# Substitutions at a nanobody interface with a DUF892 family protein

A helical arginine, neighboured by exposed hydrophobic side chains and acidic residues, distinguished this site on a DUF892 family protein from a Chloroflexota bacterium. The binder was a nanobody. All structures, and all judgements of whether binding rose, fell or held, were computed rather than measured.

Target sequence: MGTKTDASKLIRDLGRVLPLLARDAMAAAMAAGTLPGPEGVAMAPQLRAVAAEETRDVESVAARIASLGGSPSLGLEALEAPRTRRASLKWLAKMQRESIDALVEAIPADADDAEGEATEHLLEHLISRKRDTVEILERAGR

Starting nanobody: QVQLQESGGGLVQPGGSLRLSCAASGTFSISDLVGWYRQAPGKERELVASIFGDGRTTYAESVEGRFTISRDNVKNTLYLQMNSLKPEDTAMYYCRDFKGRSWGQGTQVTVSS

The two are predicted to dock like this:
Amino acid sequence: MGTKTDASKLIRDLGRVLPLLARDAMAAAMAAGTLPGPEGVAMAPQLRAVAAEETRDVESVAARIASLGGSPSLGLEALEAPRTRRASLKWLAKMQRESIDALVEAIPADADDAEGEATEHLLEHLISRKRDTVEILERAGR
Amino acid sequence: QVQLQESGGGLVQPGGSLRLSCAASGTFSISDLVGWYRQAPGKERELVASIFGDGRTTYAESVEGRFTISRDNVKNTLYLQMNSLKPEDTAMYYCRDFKGRSWGQGTQVTVSS
């Protein structure tokens, strides 16, 4: 069932994912600076760490697009942090979940070569970390 | 190492329903992330639905609300309940175990009036 990797398809799929990863990183950074109340302020270091990790995710996916011969491009829709700690945490978790869905869709279906395996390993790593982040955000927002 | 076998495909009228099954064999349980893909003639294989071990699911926009993915960890079986079938759903359906790096051989679903 294996076929050679279609670089054009991978570039398109990664291109759909890239802005979502950037959105997640920036939203976490905004939340780190804006979460209200003592519980929200106490979460700032963890959200800052998430933002830093996810900024590296942007770098990794952009590098993968470039290595496949594509030109990474990125546009972000406007972000507006919710007013309360609970709403902000739900907002972050929702974005993480949307990104997980997009990452799963981007996993190469017929990727038996080195290019496909490298892309699959990257995406699975990102999915695993984002699932951990969702668990933390949901637990904190209860 | 894990061998997957799809079943449940067939010919059905628009609006009808089918339930696909995917059974894993051997001593290995199906992995944490599993899913259904489909491929229509001349098109790329596309993800239809996926499910994690904790029950979280994803669906392609084209099937959301009509298809339901589920898993039975005791039977090592993955299911896809397909309702309100449309001619556009006509395709070969494959199950995939992501960590086991395995695919089934496929089961044909044909929706025609």

That arginine was the target's Arg131, with residues numbered sequentially along each chain. Each step altered the best design so far, the incumbent, and was compared with it.

## 1. Asp32Ser and Arg96Pro

The Asp32Ser/Arg96Pro variant was predicted to leave the binder far less able to bind. In CDR1, Asp32 had formed a salt bridge with target Arg131, while Arg96 in CDR3 had paired with Glu120 and hydrogen-bonded to the Pro108 backbone. Both charges were removed, and no reliable pose emerged.

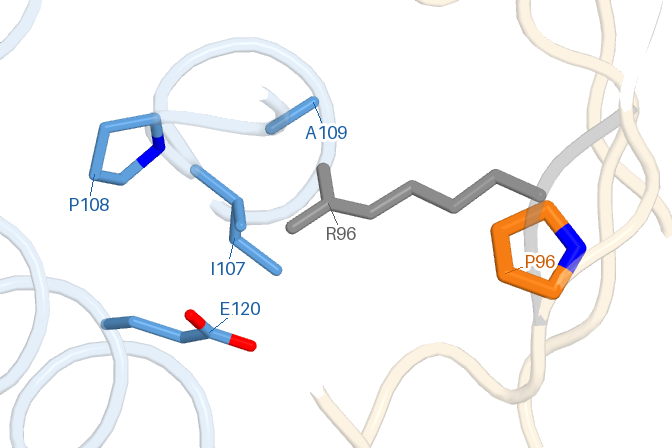
Arg96Pro near target Pro108 and Glu120, with the old side chain gray, the new one orange and target residues blue. Only one of the repeated predictions is pictured each time, with dashes for its possible hydrogen bonds; the description keeps to bonds found in a majority of the models.

## 2. Gly53Ser and Thr58Arg

Together, Gly53Ser and Thr58Arg in CDR2 were predicted to hinder binding. Gly53 had made no steady contact, and Thr58 had rested against target Asp101. An arginine might have paired with that carboxylate, but the variant could not be placed confidently, leaving the cause unresolved.

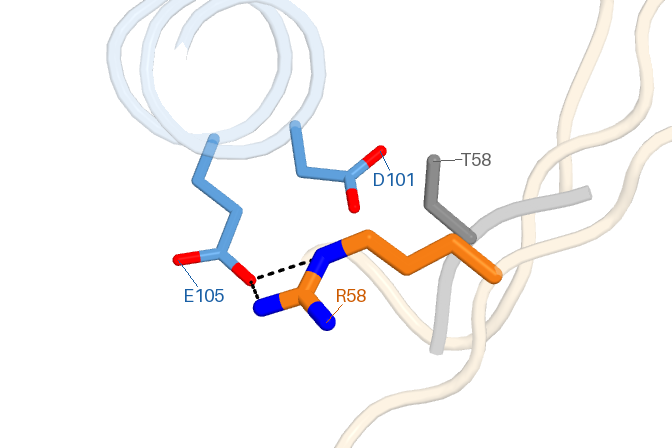
Thr58Arg beside target Asp101 and Glu105.

## 3. Leu33Phe and Asp54Thr

What Leu33Phe with Asp54Thr produced was much weaker predicted binding. Leu33 in CDR1 had only grazed target Val104, whereas Asp54 in CDR2 had formed a salt bridge with Arg131. No dependable pose resulted. Losing the charge pair was a plausible cause, though neither substitution was isolated.

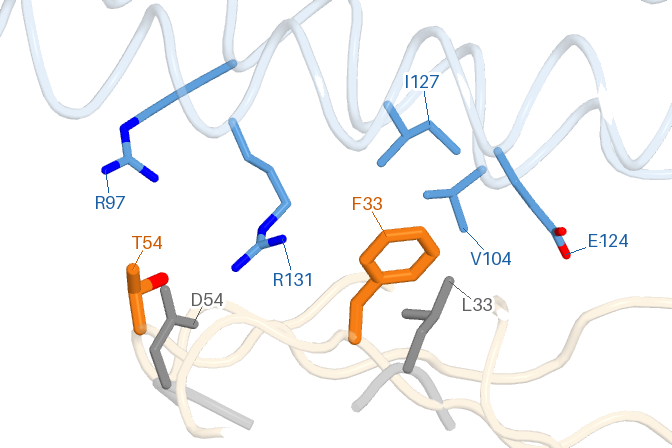
Leu33Phe and Asp54Thr with target Val104, Ile127 and Arg131.

## 4. Arg56Leu and Thr58Ile

The Arg56Leu/Thr58Ile variant was expected to bind far less avidly than the incumbent. Arg56 in CDR2 had lain against the like-charged target Arg97 but also paired with Asp101, which Thr58 touched. Two hydrophobic replacements may have left these charges poorly accommodated, although the pose was too uncertain to tell.

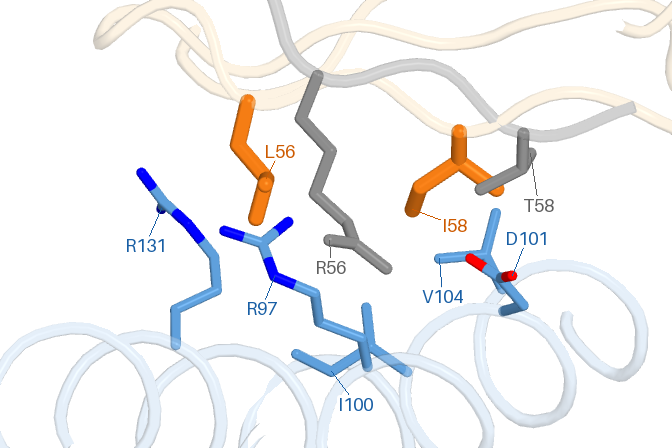
Arg56Leu and Thr58Ile near target Arg97, Asp101 and Val104.

## 5. Arg56Asp and Gly100Thr

Compared with the incumbent, the binder carrying Arg56Asp and Gly100Thr showed a large gain in predicted affinity. Asp56 gave up the salt bridge to target Asp101 but formed bridges to both Arg97 and Arg131, replacing a repulsion with an attraction. The binder's Arg101 also gained a bridge to Asp112 and packing against Glu120.

Position 100 in CDR3 had no steady contact before or after. Charge reversal was thus the likelier explanation, though an indirect contribution from Thr100 remained possible. Both substitutions were carried forward.

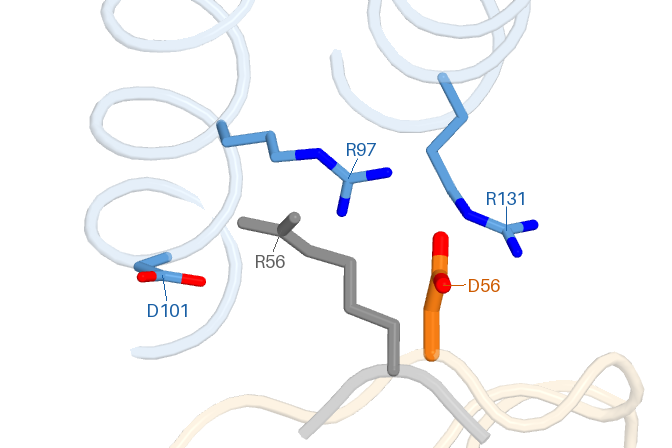
Arg56Asp with target Arg97, Asp101 and Arg131.

## 6. Asp56Trp

Asp56Trp was predicted to leave the binder about as able to bind. Tryptophan exchanged both salt bridges for packing against target Arg97, Ile100, Arg131 and Val134. Elsewhere, the binder's Phe52 lost Ile100, and Arg101 lost its newly gained contacts. The broad indole, which can lie against arginine side chains, apparently compensated. The incumbent kept Asp56.

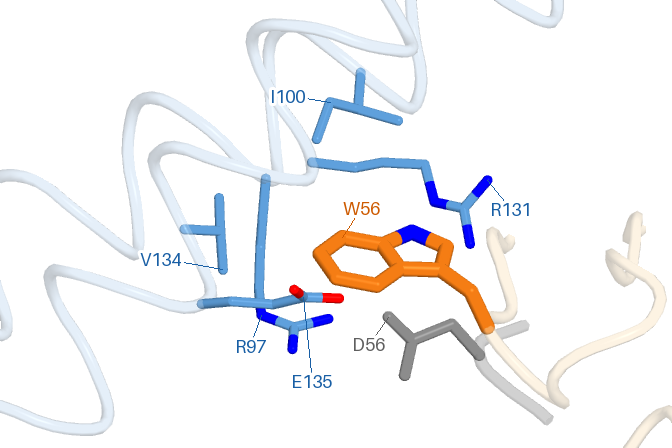
Asp56Trp among target Arg97, Ile100, Arg131 and Val134.

## 7. Ser50Trp and Asp56Gly

Ser50Trp with Asp56Gly was predicted to hinder binding severely. Ser50 in CDR2 had scarcely reached target Val104, so tryptophan may have crowded that spot, while glycine offered Arg97 and Arg131 neither charge nor bulk. Without a trustworthy pose, these effects could not be separated.

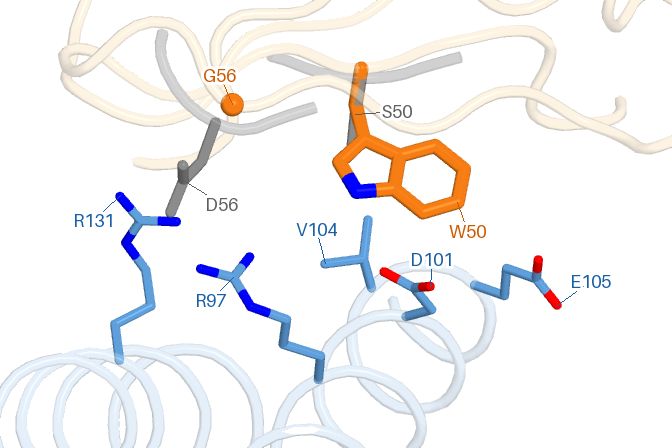
Ser50Trp and Asp56Gly near target Arg97, Val104 and Arg131.

## 8. Leu33Arg and Phe98Trp

Leu33Arg and Phe98Trp together produced far weaker predicted binding. In the incumbent, Leu33 lay against target Val104, and Phe98 in CDR3 against Ile107. The variant had no convincing pose. A charge on this hydrophobic patch, an oversized ring, or both may have been responsible.

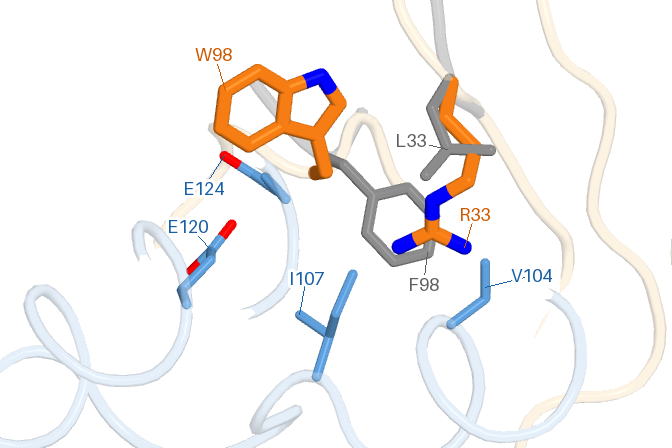
Phe98Trp and Leu33Arg laid onto the earlier design's pose, near target Val104 and Ile107.

## 9. Phe98Tyr

The Phe98Tyr variant was predicted to bind more avidly than the incumbent, and replaced it. Tyrosine preserved the packing on target Ile107. The binder's Phe52 and Thr58 gained contact with Val104 as Leu47 lost it, and Arg101 ceased packing on Glu120. No hydrogen bond appeared for the new hydroxyl, so the contacts did not clearly explain the improvement.

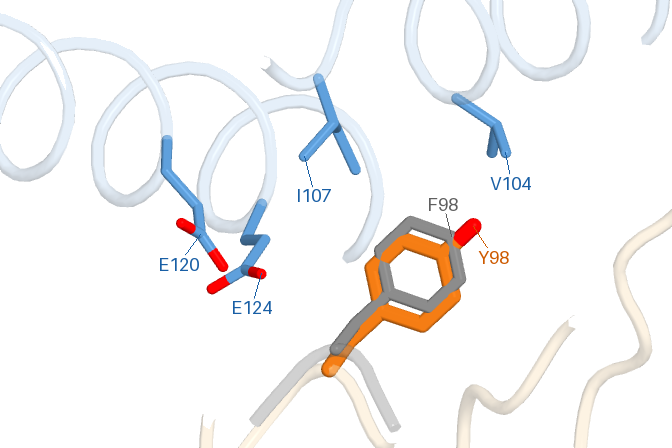
Phe98Tyr near target Ile107, Glu120 and Glu124.

## 10. Phe52Tyr and Asp54Asn

Relative to the incumbent, the binder carrying Phe52Tyr and Asp54Asn showed a large loss of predicted affinity. Phe52 in CDR2 had packed against target Ile100, Val104, Ile127 and Arg131, a largely nonpolar setting that might not suit a hydroxyl. Asparagine could not retain the Asp54 salt bridge to Arg131. As in step 3, neutralizing this position coincided with an uncertain pose.

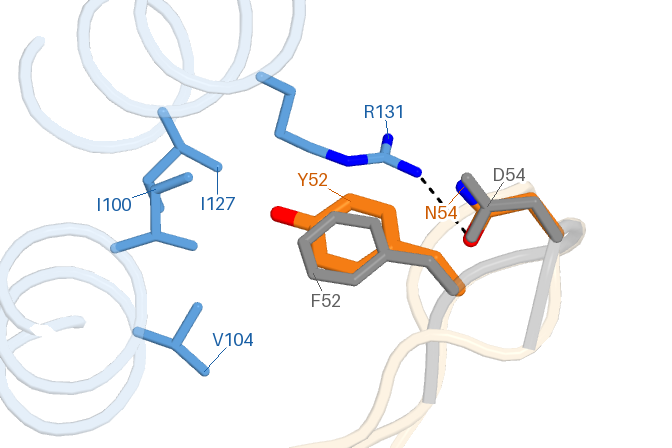
Phe52Tyr and Asp54Asn with target Ile100, Ile127 and Arg131.

## 11. Phe52Gln and Arg101Lys

The Phe52Gln/Arg101Lys variant was expected to be much less able to bind. Glutamine removed the ring from the hydrophobic patch, whereas lysine kept the charge with which Arg101 in CDR3, lying against target Glu117, had engaged Glu120. The lost ring seemed the likelier cause, but no reliable pose was available to support this.

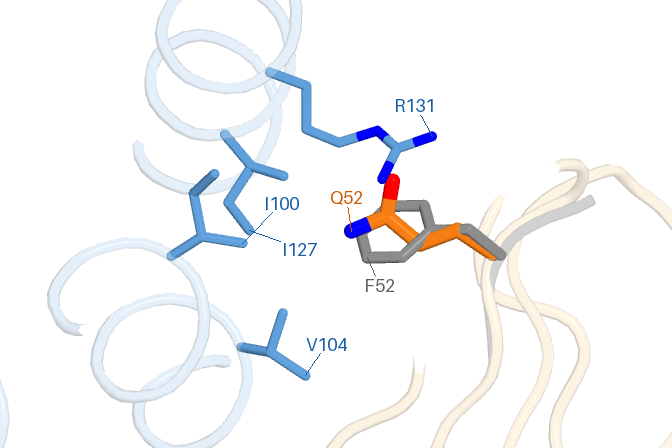
Phe52Gln laid onto the earlier design's pose, near target Ile100, Val104, Ile127 and Arg131.

## 12. Leu33Phe and Thr58Val

Leu33Phe with Thr58Val was predicted to help binding, and both entered the incumbent. Where Leu33 now only brushed target Ile107, phenylalanine packed against Val104, Ile107 and Ile127. Val58 lost threonine's hydrogen bond to Asp101 but still lay against Asp101 and Val104. The binder's Leu47 regained Val104, while Phe52 lost Ile100 and Val104.

Fuller hydrophobic coverage plausibly explained the gain, though the credit could not be divided. The result also cast suspicion on Asp54Thr in step 3, albeit in a different background.

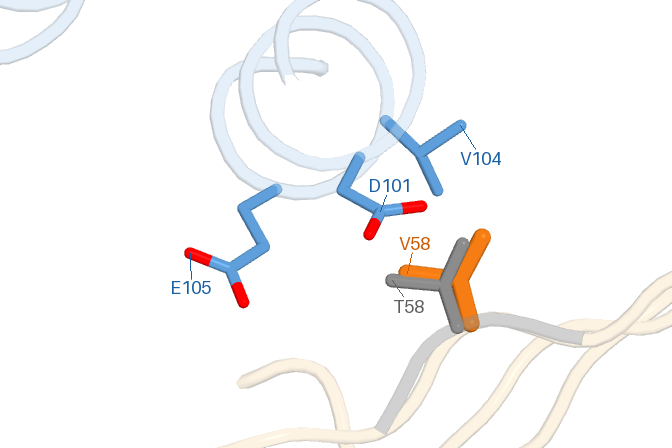
Thr58Val beside target Asp101, Val104 and Glu105.

## 13. Arg96Thr

What Arg96Thr produced was weaker predicted binding. The short threonine made no steady contact, forfeiting the salt bridge to target Glu120 and the hydrogen bond to the Pro108 backbone. Framework Arg45 also stopped packing on Ala109. A new hydrogen bond from the binder's Arg101 to the Ala111 backbone evidently did not compensate.

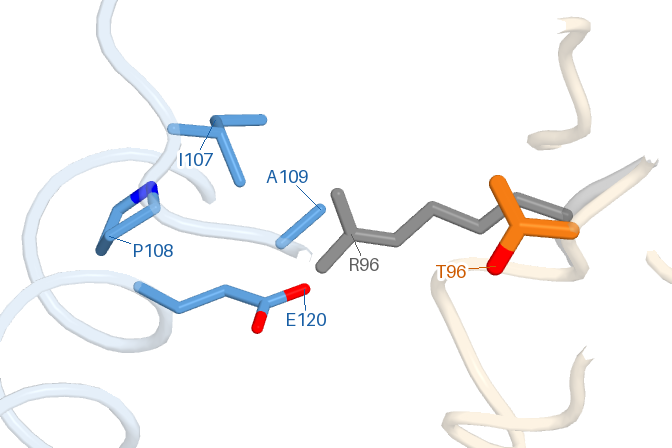
Arg96Thr near target Pro108, Ala109 and Glu120.

## 14. Asp56Ser and Tyr98Leu

The Asp56Ser/Tyr98Leu variant was expected to bind far less avidly than the incumbent. Serine reduced the salt bridges with target Arg97 and Arg131 to a hydrogen bond with Arg131, without tryptophan's compensating surface. Leu98 still packed on Ile107 but lacked the aromatic ring. Either change could have contributed.

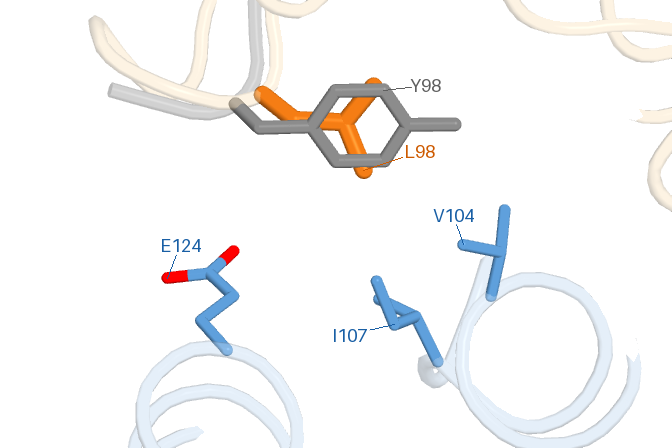
Tyr98Leu near target Val104, Ile107 and Glu124.

## 15. Arg101Ser

Compared with the incumbent, the binder carrying Arg101Ser showed essentially no change in predicted affinity. Arginine had packed on target Glu117 and formed salt bridges with Glu117 and Glu120, whereas serine only skimmed Glu120. These bridges apparently contributed little, perhaps because Arg96 already engaged Glu120. The incumbent kept Arg101.

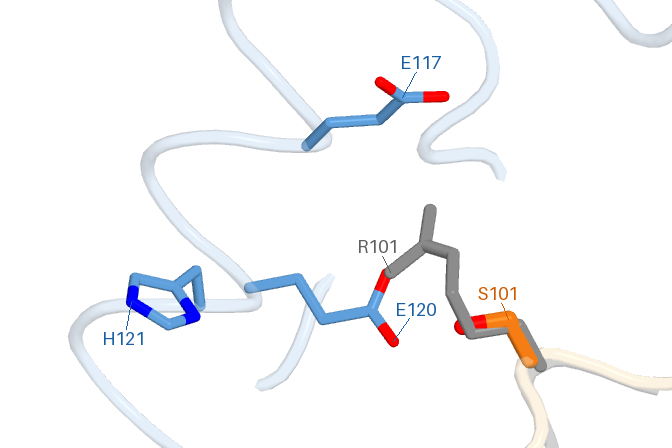
Arg101Ser near target Glu117, Glu120 and His121.

## What the predictions favored

The best design, from step 12, carried Leu33Phe, Arg56Asp, Thr58Val, Phe98Tyr and Gly100Thr. It had a confidently modelled interface and was predicted to bind far better than the starting nanobody.

Final nanobody: QVQLQESGGGLVQPGGSLRLSCAASGTFSISDFVGWYRQAPGKERELVASIFGDGDTVYAESVEGRFTISRDNVKNTLYLQMNSLKPEDTAMYYCRDYKTRSWGQGTQVTVSS

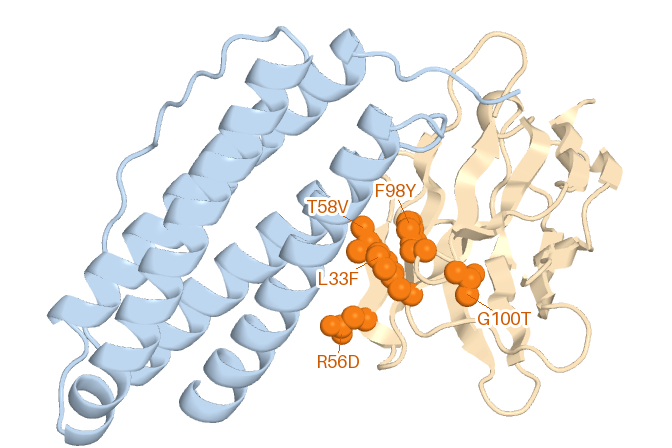
The final complex, with the target pale blue, the binder pale orange and side chains differing from the start as orange spheres.

Opposite target Arg97 and Arg131, the predictions favored aspartates at binder positions 54 and 56, with tryptophan an equal alternative at 56. On the hydrophobic patch of Val104, Ile107 and Ile127, they favored aromatic rings at 33, 52 and 98, flanked by Val58. Arg96 supplied the reach and charge to engage both Glu120 and the Pro108 backbone, whereas Arg101 was dispensable. Framework Tyr37, Arg45, Leu47 and Trp103 also touched the target but were never varied.

The clearest change to avoid was shortening Arg96. On the evidence of paired substitutions only, the predictions also disfavored a positive charge at 33 or 56, a neutral residue at 54, a more polar one at 52, and replacements at 56 offering neither negative charge nor a broad aromatic surface.